# Minibinder variants against a Clostridium paraputrificum metallo-endopeptidase

The target was the ImmA/IrrE family metallo-endopeptidase of Clostridium paraputrificum.

Target sequence: MKRIYELVQQLVKDYNTNDPFILCEELNITYIICNLHPDIHGIYQRASRYSLIFINRELSTEDKYKVCSHELGHALLHADINNYFLMKSNSSHNTSYENDAEEFSKILLQYNHSQS

Starting binder: SKIKAPPPEFLEEVKKISPEAFELLEEAVEEVEENAKDKKKAEAILEDFFDRTSGLLSLETIIRLIEAIVKQFLGN

The two are predicted to dock like this:
């Protein structure tokens, strides 16, 4: 909780935005908006030192932001793991890592409108 | 350099599965190389590649190809 909040606070301070797409660009994290199966909302892929985010094109704008911020959470909090995560419509895999990414997303997306 | 593209045996595997996907891959690699300094343009090229091959190749194969291209030309 406190660690994730401090990370978000530092990101917003450093880059003057809570927009996960702009943050990906600033952090040189590649994101691809593409046609995925309807059951798959997003994919996070980490290989060596770089991360890839794939986002389902058919999602609403709001859900694209949620997916992007969730996968950005993996990229920043779980950087020491060479790993592959699928974000499905009803995902329930490796709850500790997914809880971190979801908390990151929740804090990031809500940051600038109610607290600053 | 010359070892930057996906491994030759992987390229032959793609060509065997789908000659159309192989042609799209060659086009995408060339376009990304030409636009490697414009990350947003390179990402748009890869998005188009993904979408055009999604009916020709498995999801895992497309992701591996995009990883190889990103590693080689967008290299961060």
């Amino acid at each position: 909780m406190k660690r994730i909040y401090e990370l978000v606070q530092q990101l917003v301070k450093d880059y003057n935005t809570n927009d996960p797409f702009i943050l990906c660009e600033e952090l040189n994290i590649t994101y691809i908006i593409c046609n995925l199966h309807p059951d798959i909302h997003g994919i996070y892929q980490r290989a060596s030192r770089y991360s890839l985010i794939f986002i389902n094109r058919e999602l609403s704008t709001e859900d694209k932001y949620k997916v992007c911020s969730h996968e950005l959470g993996h990229a920043l909090l779980h950087a020491d793991i060479n790993n592959y995560f699928l974000m499905k419509s009803n995902s329930s895999h490796n709850t500790s890592y997914e809880n971190d990414a979801e908390e990151f997303s929740k804090i990031l997306l809500q940051y600038n409108h109610s607290q600053s | 350099s010359k070892i930057k593209a996906p491994p030759p045996e992987f390229l032959e595997e793609v060509k065997k599965i789908s000659p159309e996907a192989f042609e799209l891959l060659e086009e995408a690699v060339e376009e990304v190389e030409e636009n490697a300094k414009d990350k947003k343009k390179a990402e748009a090229i890869l998005e188009d590649f993904f979408d055009r091959t999604s009916g020709l190749l498995s999801l895992e194969t497309i992701i591996r190809l995009i990883e190889a291209i990103v590693k080689q030309f967008l290299g961060n």

Every structure and binding outcome here was computed, and none was measured.

## p.Ile63Met

In binder helix 4, p.Ile63Met was predicted to be tolerated. Isoleucine lay against the target's Ile43 and Phe54, and methionine kept both while reaching Gln45. Either hydrophobic side chain apparently covered this patch adequately, and the starting design remained the incumbent.

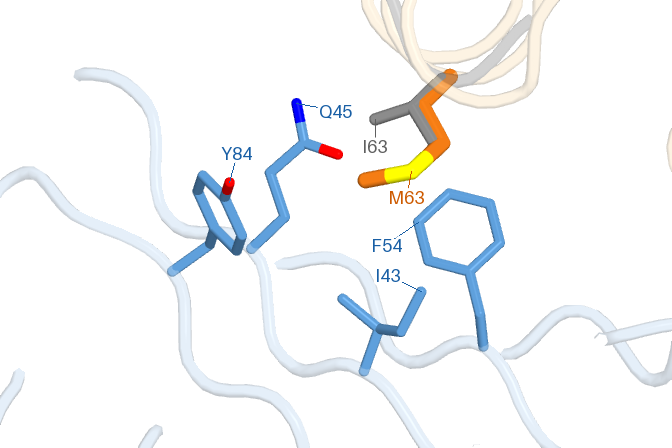
The p.Ile63Met site, with the old side chain gray, the new one orange, and target Ile43, Gln45, Phe54 and Tyr84 blue. In every panel, a dashed line is a polar contact in that particular model; a bond that most other predictions lack is treated as absent in the text.

## p.Glu43Arg

With p.Glu43Arg in helix 3, computed binding went up sharply. Glutamate had rested against target Thr30, whereas arginine formed a salt bridge with target Glu25 and both touched and hydrogen-bonded to Tyr31. Binder Lys40 gave up its own bridge to Glu25, and binder Lys39 lost contact with Thr30. A long, positive side chain probably suited the neighboring acid well enough to outweigh those losses. This candidate became the incumbent.

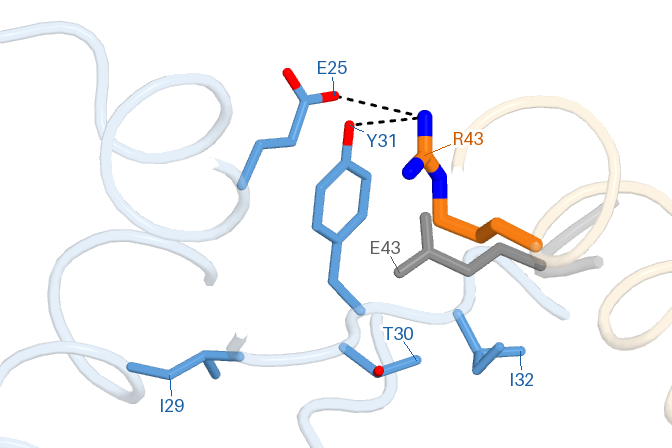
The p.Glu43Arg site beside target Glu25, Thr30 and Tyr31.

## p.Leu59Glu

The helix 4 mutation p.Leu59Glu was predicted to be severely damaging. Leucine had covered target Ile43, but glutamate only grazed Ile40. The binder shifted, separating its Ile63 from target Ile43 and its Lys71 from target Tyr50. A carboxylate is costly to bury against a hydrophobic surface, which may explain the movement.

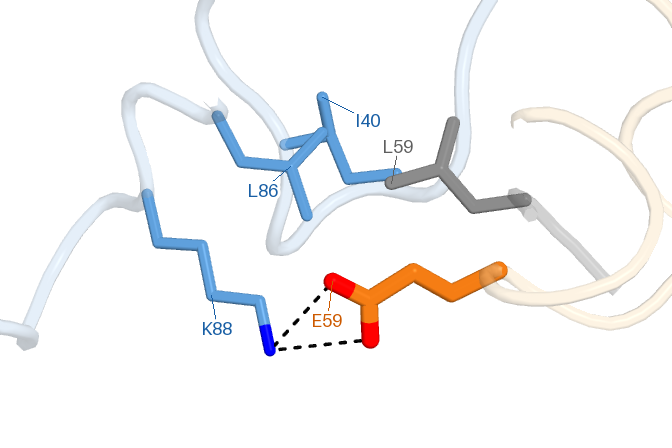
The p.Leu59Glu site with target Ile40, Leu86 and Lys88, the old binder superposed on the new pose.

## p.Arg43Met/p.Phe50Glu/p.Val70Thr

A large predicted loss followed p.Arg43Met/p.Phe50Glu/p.Val70Thr, and the binder could not be placed reliably. In the incumbent, Arg43 had engaged target Glu25 and Tyr31, Phe50 had covered target Cys34, Leu36 and Phe54, and Val70 had met target Thr30 and Leu52. Removing a charge pair while making hydrophobic positions more polar was the likely trouble, though the effects could not be separated.

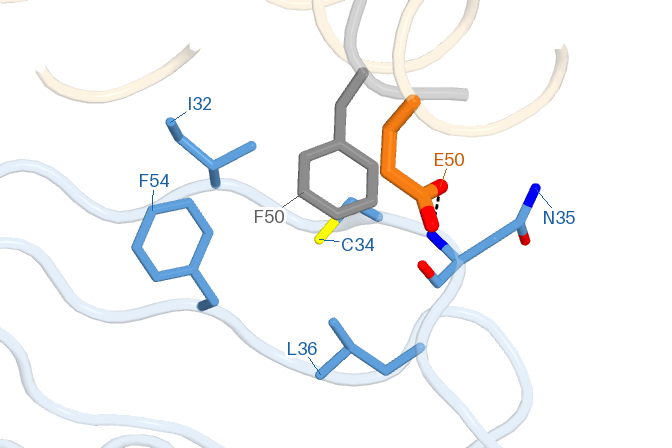
The p.Phe50Glu site among target Cys34, Leu36 and Phe54.

## p.Leu59Ala

The p.Leu59Ala candidate was inferior by the score. Alanine made no lasting contact where leucine had reached target Ile43, the pose moved, and binder Lys39 lost its hydrogen bond to target Asn28. Together with the larger loss for glutamate, this suggested that position 59 needed both bulk and hydrophobicity.

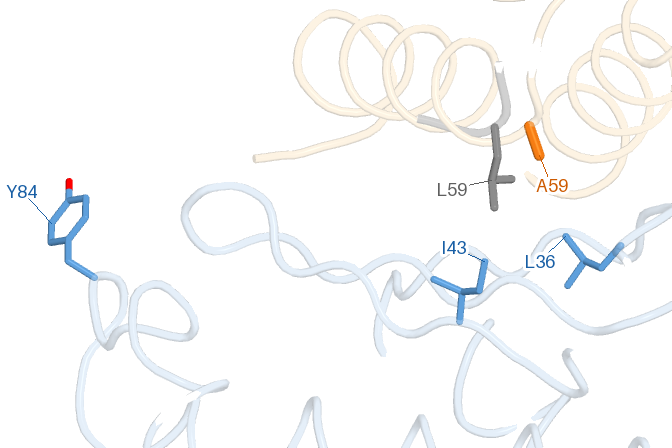
The p.Leu59Ala site with target Leu36, Ile43 and Tyr84.

## p.Arg43Glu/p.Phe50Met

Computed binding went down steeply with p.Arg43Glu/p.Phe50Met, leaving no dependable model of the complex. Reverting position 43 put an acid where arginine had paired with target Glu25. Methionine may also have fitted target Cys34, Leu36 and Phe54 less well than a flat ring, but it was not tested alone.

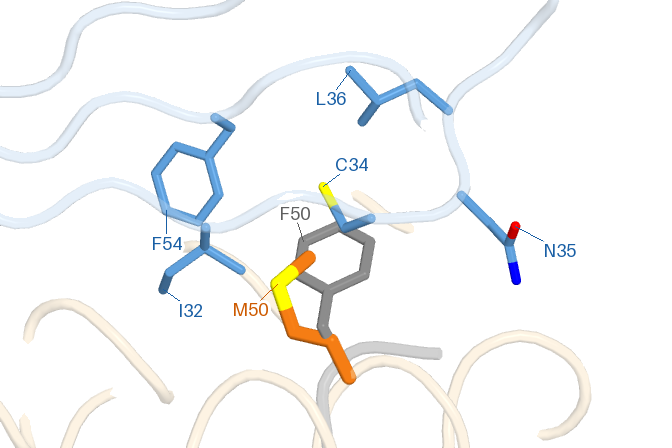
The p.Phe50Met site facing target Cys34, Leu36 and Phe54.

## p.Ile63Val/p.Glu67Asn/p.Val70Met

Together, p.Ile63Val/p.Glu67Asn/p.Val70Met were predicted to weaken binding greatly. These helix 4 positions had faced target Ile43 and Phe54, Ala47 and Leu52, and Thr30 and Leu52, respectively. Shortening two side chains and lengthening the third perhaps spoiled the fit of that face, but the new pose was too uncertain to tell.

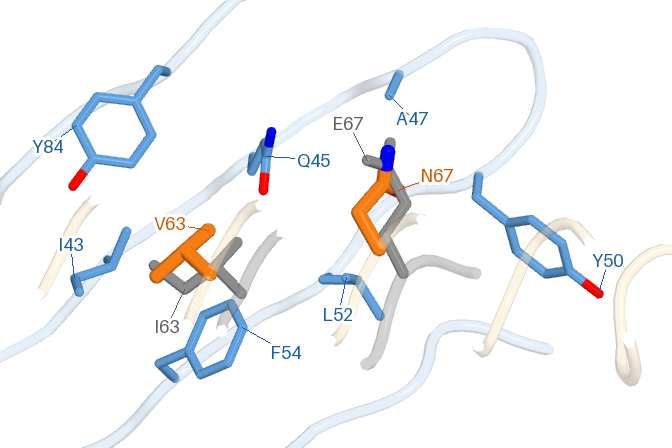
The p.Ile63Val/p.Glu67Asn sites with target Ile43, Ala47, Leu52 and Phe54.

## p.Lys39Glu/p.Arg43His/p.Glu47Asp

The helix 3 combination p.Lys39Glu/p.Arg43His/p.Glu47Asp was far inferior by the score and gave no trustworthy pose. Lys39 had hydrogen-bonded to target Asn28, Arg43 had bridged to target Glu25, and Glu47 had bonded to the backbone of target Ile33. Histidine, shorter and mostly neutral, was probably a poor substitute for arginine, although the other mutations could have contributed.

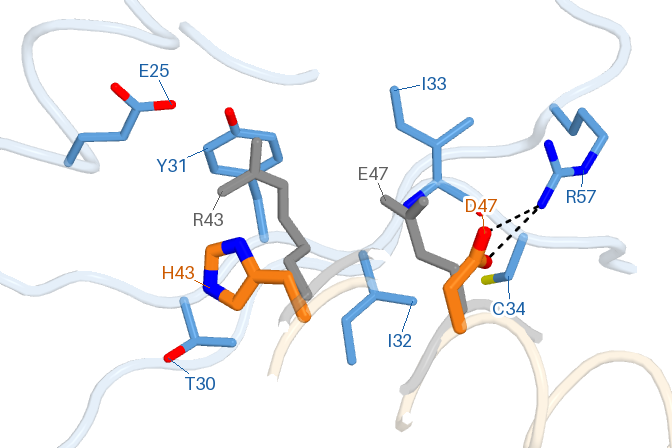
The p.Arg43His/p.Glu47Asp sites near target Glu25, Tyr31 and Ile33.

## p.Arg43Glu/p.Phe50Tyr/p.Gln72Glu

For p.Arg43Glu/p.Phe50Tyr/p.Gln72Glu, the predicted loss was large. Binder Glu43 bonded to the backbone of target Tyr31, but the bridge to Glu25 passed back to binder Lys40, as in the starting design. Binder Tyr50 lost target Phe54 and bonded to the backbone of Asn35, with which binder Asp51 lost some of its contacts. Position 72 stayed off the interface. The new hydrogen bonds apparently could not replace what arginine and phenylalanine had supplied.

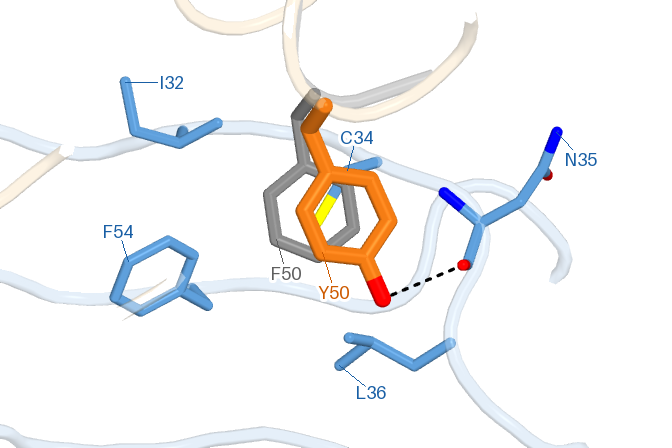
The p.Phe50Tyr site with target Cys34, Asn35, Leu36 and Phe54.

## p.Glu67Ala/p.Ala68Gly

The pair p.Glu67Ala/p.Ala68Gly was predicted to be advantageous and was carried into the new incumbent. In helix 4, Ala67 kept glutamate's contact with target Leu52 and dropped the one with Ala47, while neither residue at position 68 engaged the target. Removing a charge from a nonpolar surface may have helped, but neither mutation was isolated.

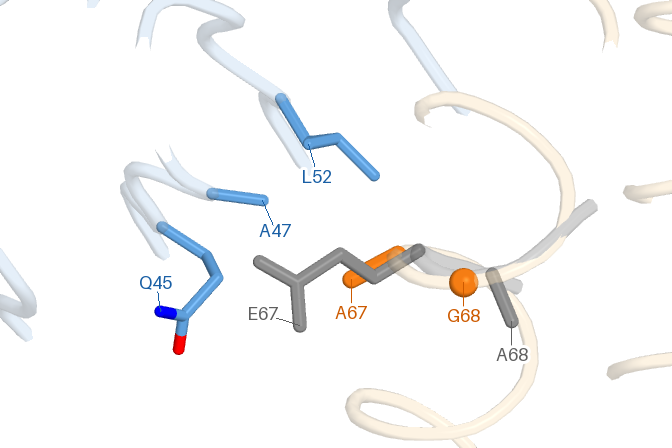
The p.Glu67Ala/p.Ala68Gly sites with target Gln45, Ala47 and Leu52.

## p.Phe50Pro/p.Ile63Trp/p.Lys71Phe

Computed binding fell far below the incumbent's with p.Phe50Pro/p.Ile63Trp/p.Lys71Phe. Proline kept only target Cys34 from phenylalanine's patch and may have distorted helix 3, where neighboring Asp51 lost its bond to the backbone of target Asn35. Tryptophan reached target Leu36, Ile43 and Phe54, but binder Leu59 came away from Ile43. Phe71 met target Tyr50, as lysine had.

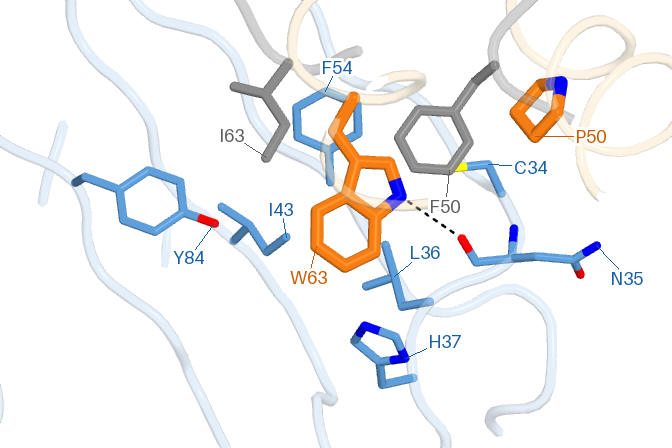
The p.Phe50Pro/p.Ile63Trp sites with target Cys34, Leu36, Ile43 and Phe54.

## p.Lys39Arg

The conservative p.Lys39Arg left computed binding about level and was not retained. Both side chains hydrogen-bonded from helix 3 to target Asn28, so the larger cation seemed to add nothing.

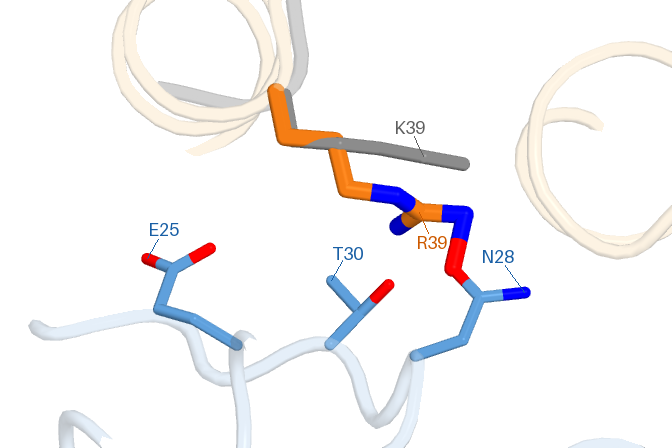
The p.Lys39Arg site near target Glu25, Asn28 and Thr30.

## p.Arg43Met/p.Asp51Tyr/p.Ala67Tyr

The set p.Arg43Met/p.Asp51Tyr/p.Ala67Tyr was predicted to be highly damaging, and the binder's placement became uncertain. Asp51 had hydrogen-bonded to target Asn35 and paired with Arg57, so this candidate removed the charged partners of both target Glu25 and Arg57. Tyrosine at position 67 might also have crowded target Leu52.

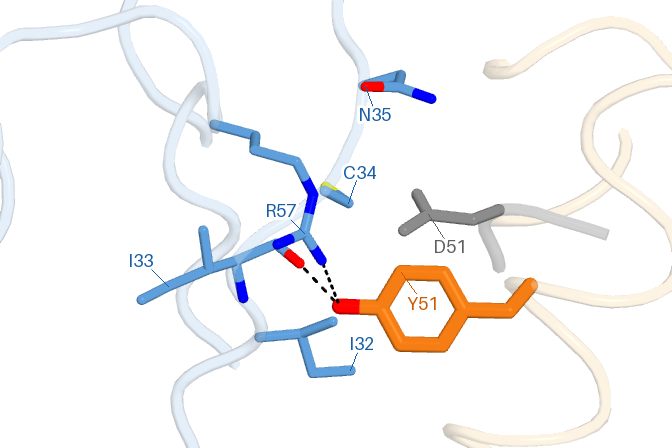
The p.Asp51Tyr site beside target Cys34, Asn35 and Arg57.

## p.Glu47Ser/p.Gly75Asn/p.Asn76Gln

By the score, p.Glu47Ser/p.Gly75Asn/p.Asn76Gln was neutral, and the incumbent stood. Serine lost glutamate's packing against target Ile32 and Ile33, but kept the Ile33 backbone bond and added a hydrogen bond to Arg57. In the binder's tail, Asn75 turned glancing approaches to target Asn28 and Tyr50 into firmer contacts, while Gln76 made no persistent contact. These changes may have offset one another or mattered little.

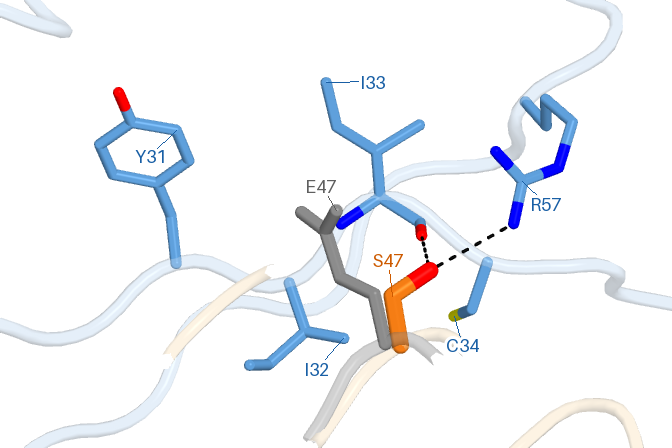
The p.Glu47Ser site with target Ile32, Ile33 and Arg57.

## p.Arg43Leu/p.Leu74Thr

A large predicted loss came with p.Arg43Leu/p.Leu74Thr. Leu43 still touched target Tyr31 but could supply neither the hydrogen bond nor the Glu25 salt bridge. Binder position 74 merely exchanged a faint contact with target Asn28 for one with Tyr50, making the missing polar interactions the likelier cause.

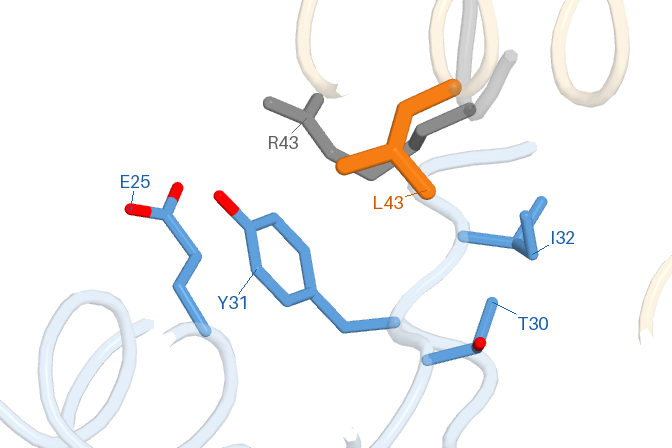
The p.Arg43Leu site beside target Glu25, Thr30 and Tyr31.

## p.Ile3Arg/p.Glu47Gly/p.Lys71Glu

The combination p.Ile3Arg/p.Glu47Gly/p.Lys71Glu was predicted to strengthen binding and became the incumbent. Loop position 3 remained off the interface, and Glu71 lay against target Tyr50, as lysine had. Gly47 only brushed the target and lost the Ile33 backbone bond. Elsewhere, binder Arg43, Asp51 and Ile66 gained contacts with target Thr30, Cys34 and Ile32, respectively, while binder Ile63 lost target Ile43. Removing a side chain may have let the helices settle closer, but the contacts did not clearly explain the gain.

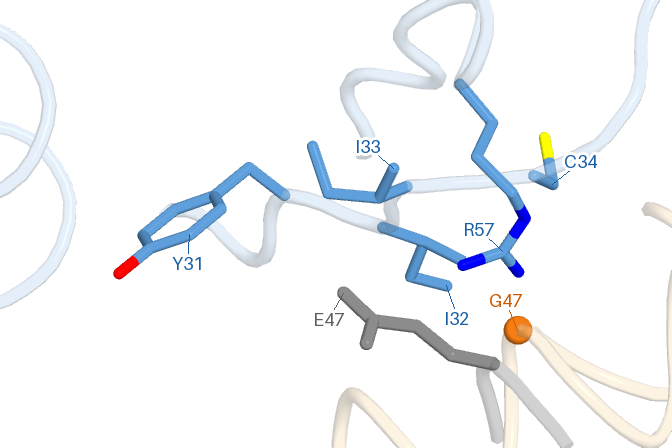
The p.Glu47Gly site with target Ile32, Ile33, Cys34 and Arg57.

## The resulting design and the target's preferences

The best design carried p.Ile3Arg/p.Glu43Arg/p.Glu47Gly/p.Glu67Ala/p.Ala68Gly/p.Lys71Glu. It was far superior to the start by the score, with a confidently predicted interface.

Final binder: SKRKAPPPEFLEEVKKISPEAFELLEEAVEEVEENAKDKKKARAILGDFFDRTSGLLSLETIIRLIAGIVEQFLGN

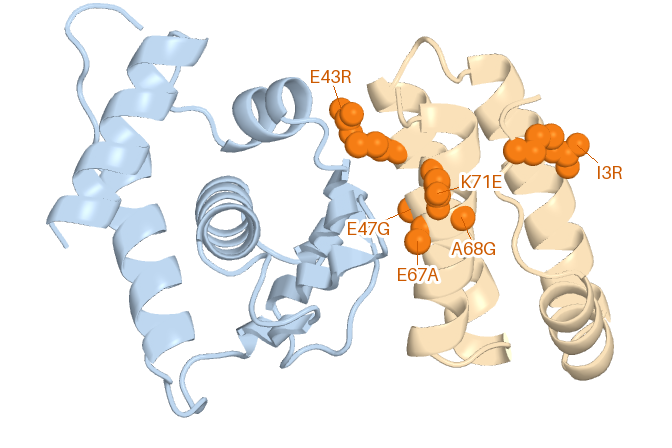
The final complex, with the target pale blue, the binder pale orange, and side chains that differ from the start as orange spheres.

On helix 3, the predictions most clearly favored arginine at position 43, reaching target Glu25 and Tyr31. They also favored keeping Phe50 on target Cys34, Leu36 and Phe54, and Asp51 beside target Asn35 and Arg57, although both were changed only in combinations. Binder Leu46, never varied, covered target Ile32.

On helix 4, they favored a hydrophobic face: Leu59 against target Ile43, isoleucine or methionine at 63 and the unvaried Ile66 against target Phe54, and Val70 against target Thr30 and Leu52. Small residues at 47 and 67 accompanied predicted gains, position 39 accepted lysine or arginine, and either charge at 71 could lie against target Tyr50.

The predictions argued against shortening or charging Leu59 and against returning an acid to position 43. Every combination that replaced binder Arg43, Phe50 or Asp51 brought a large predicted loss, even where new contacts formed.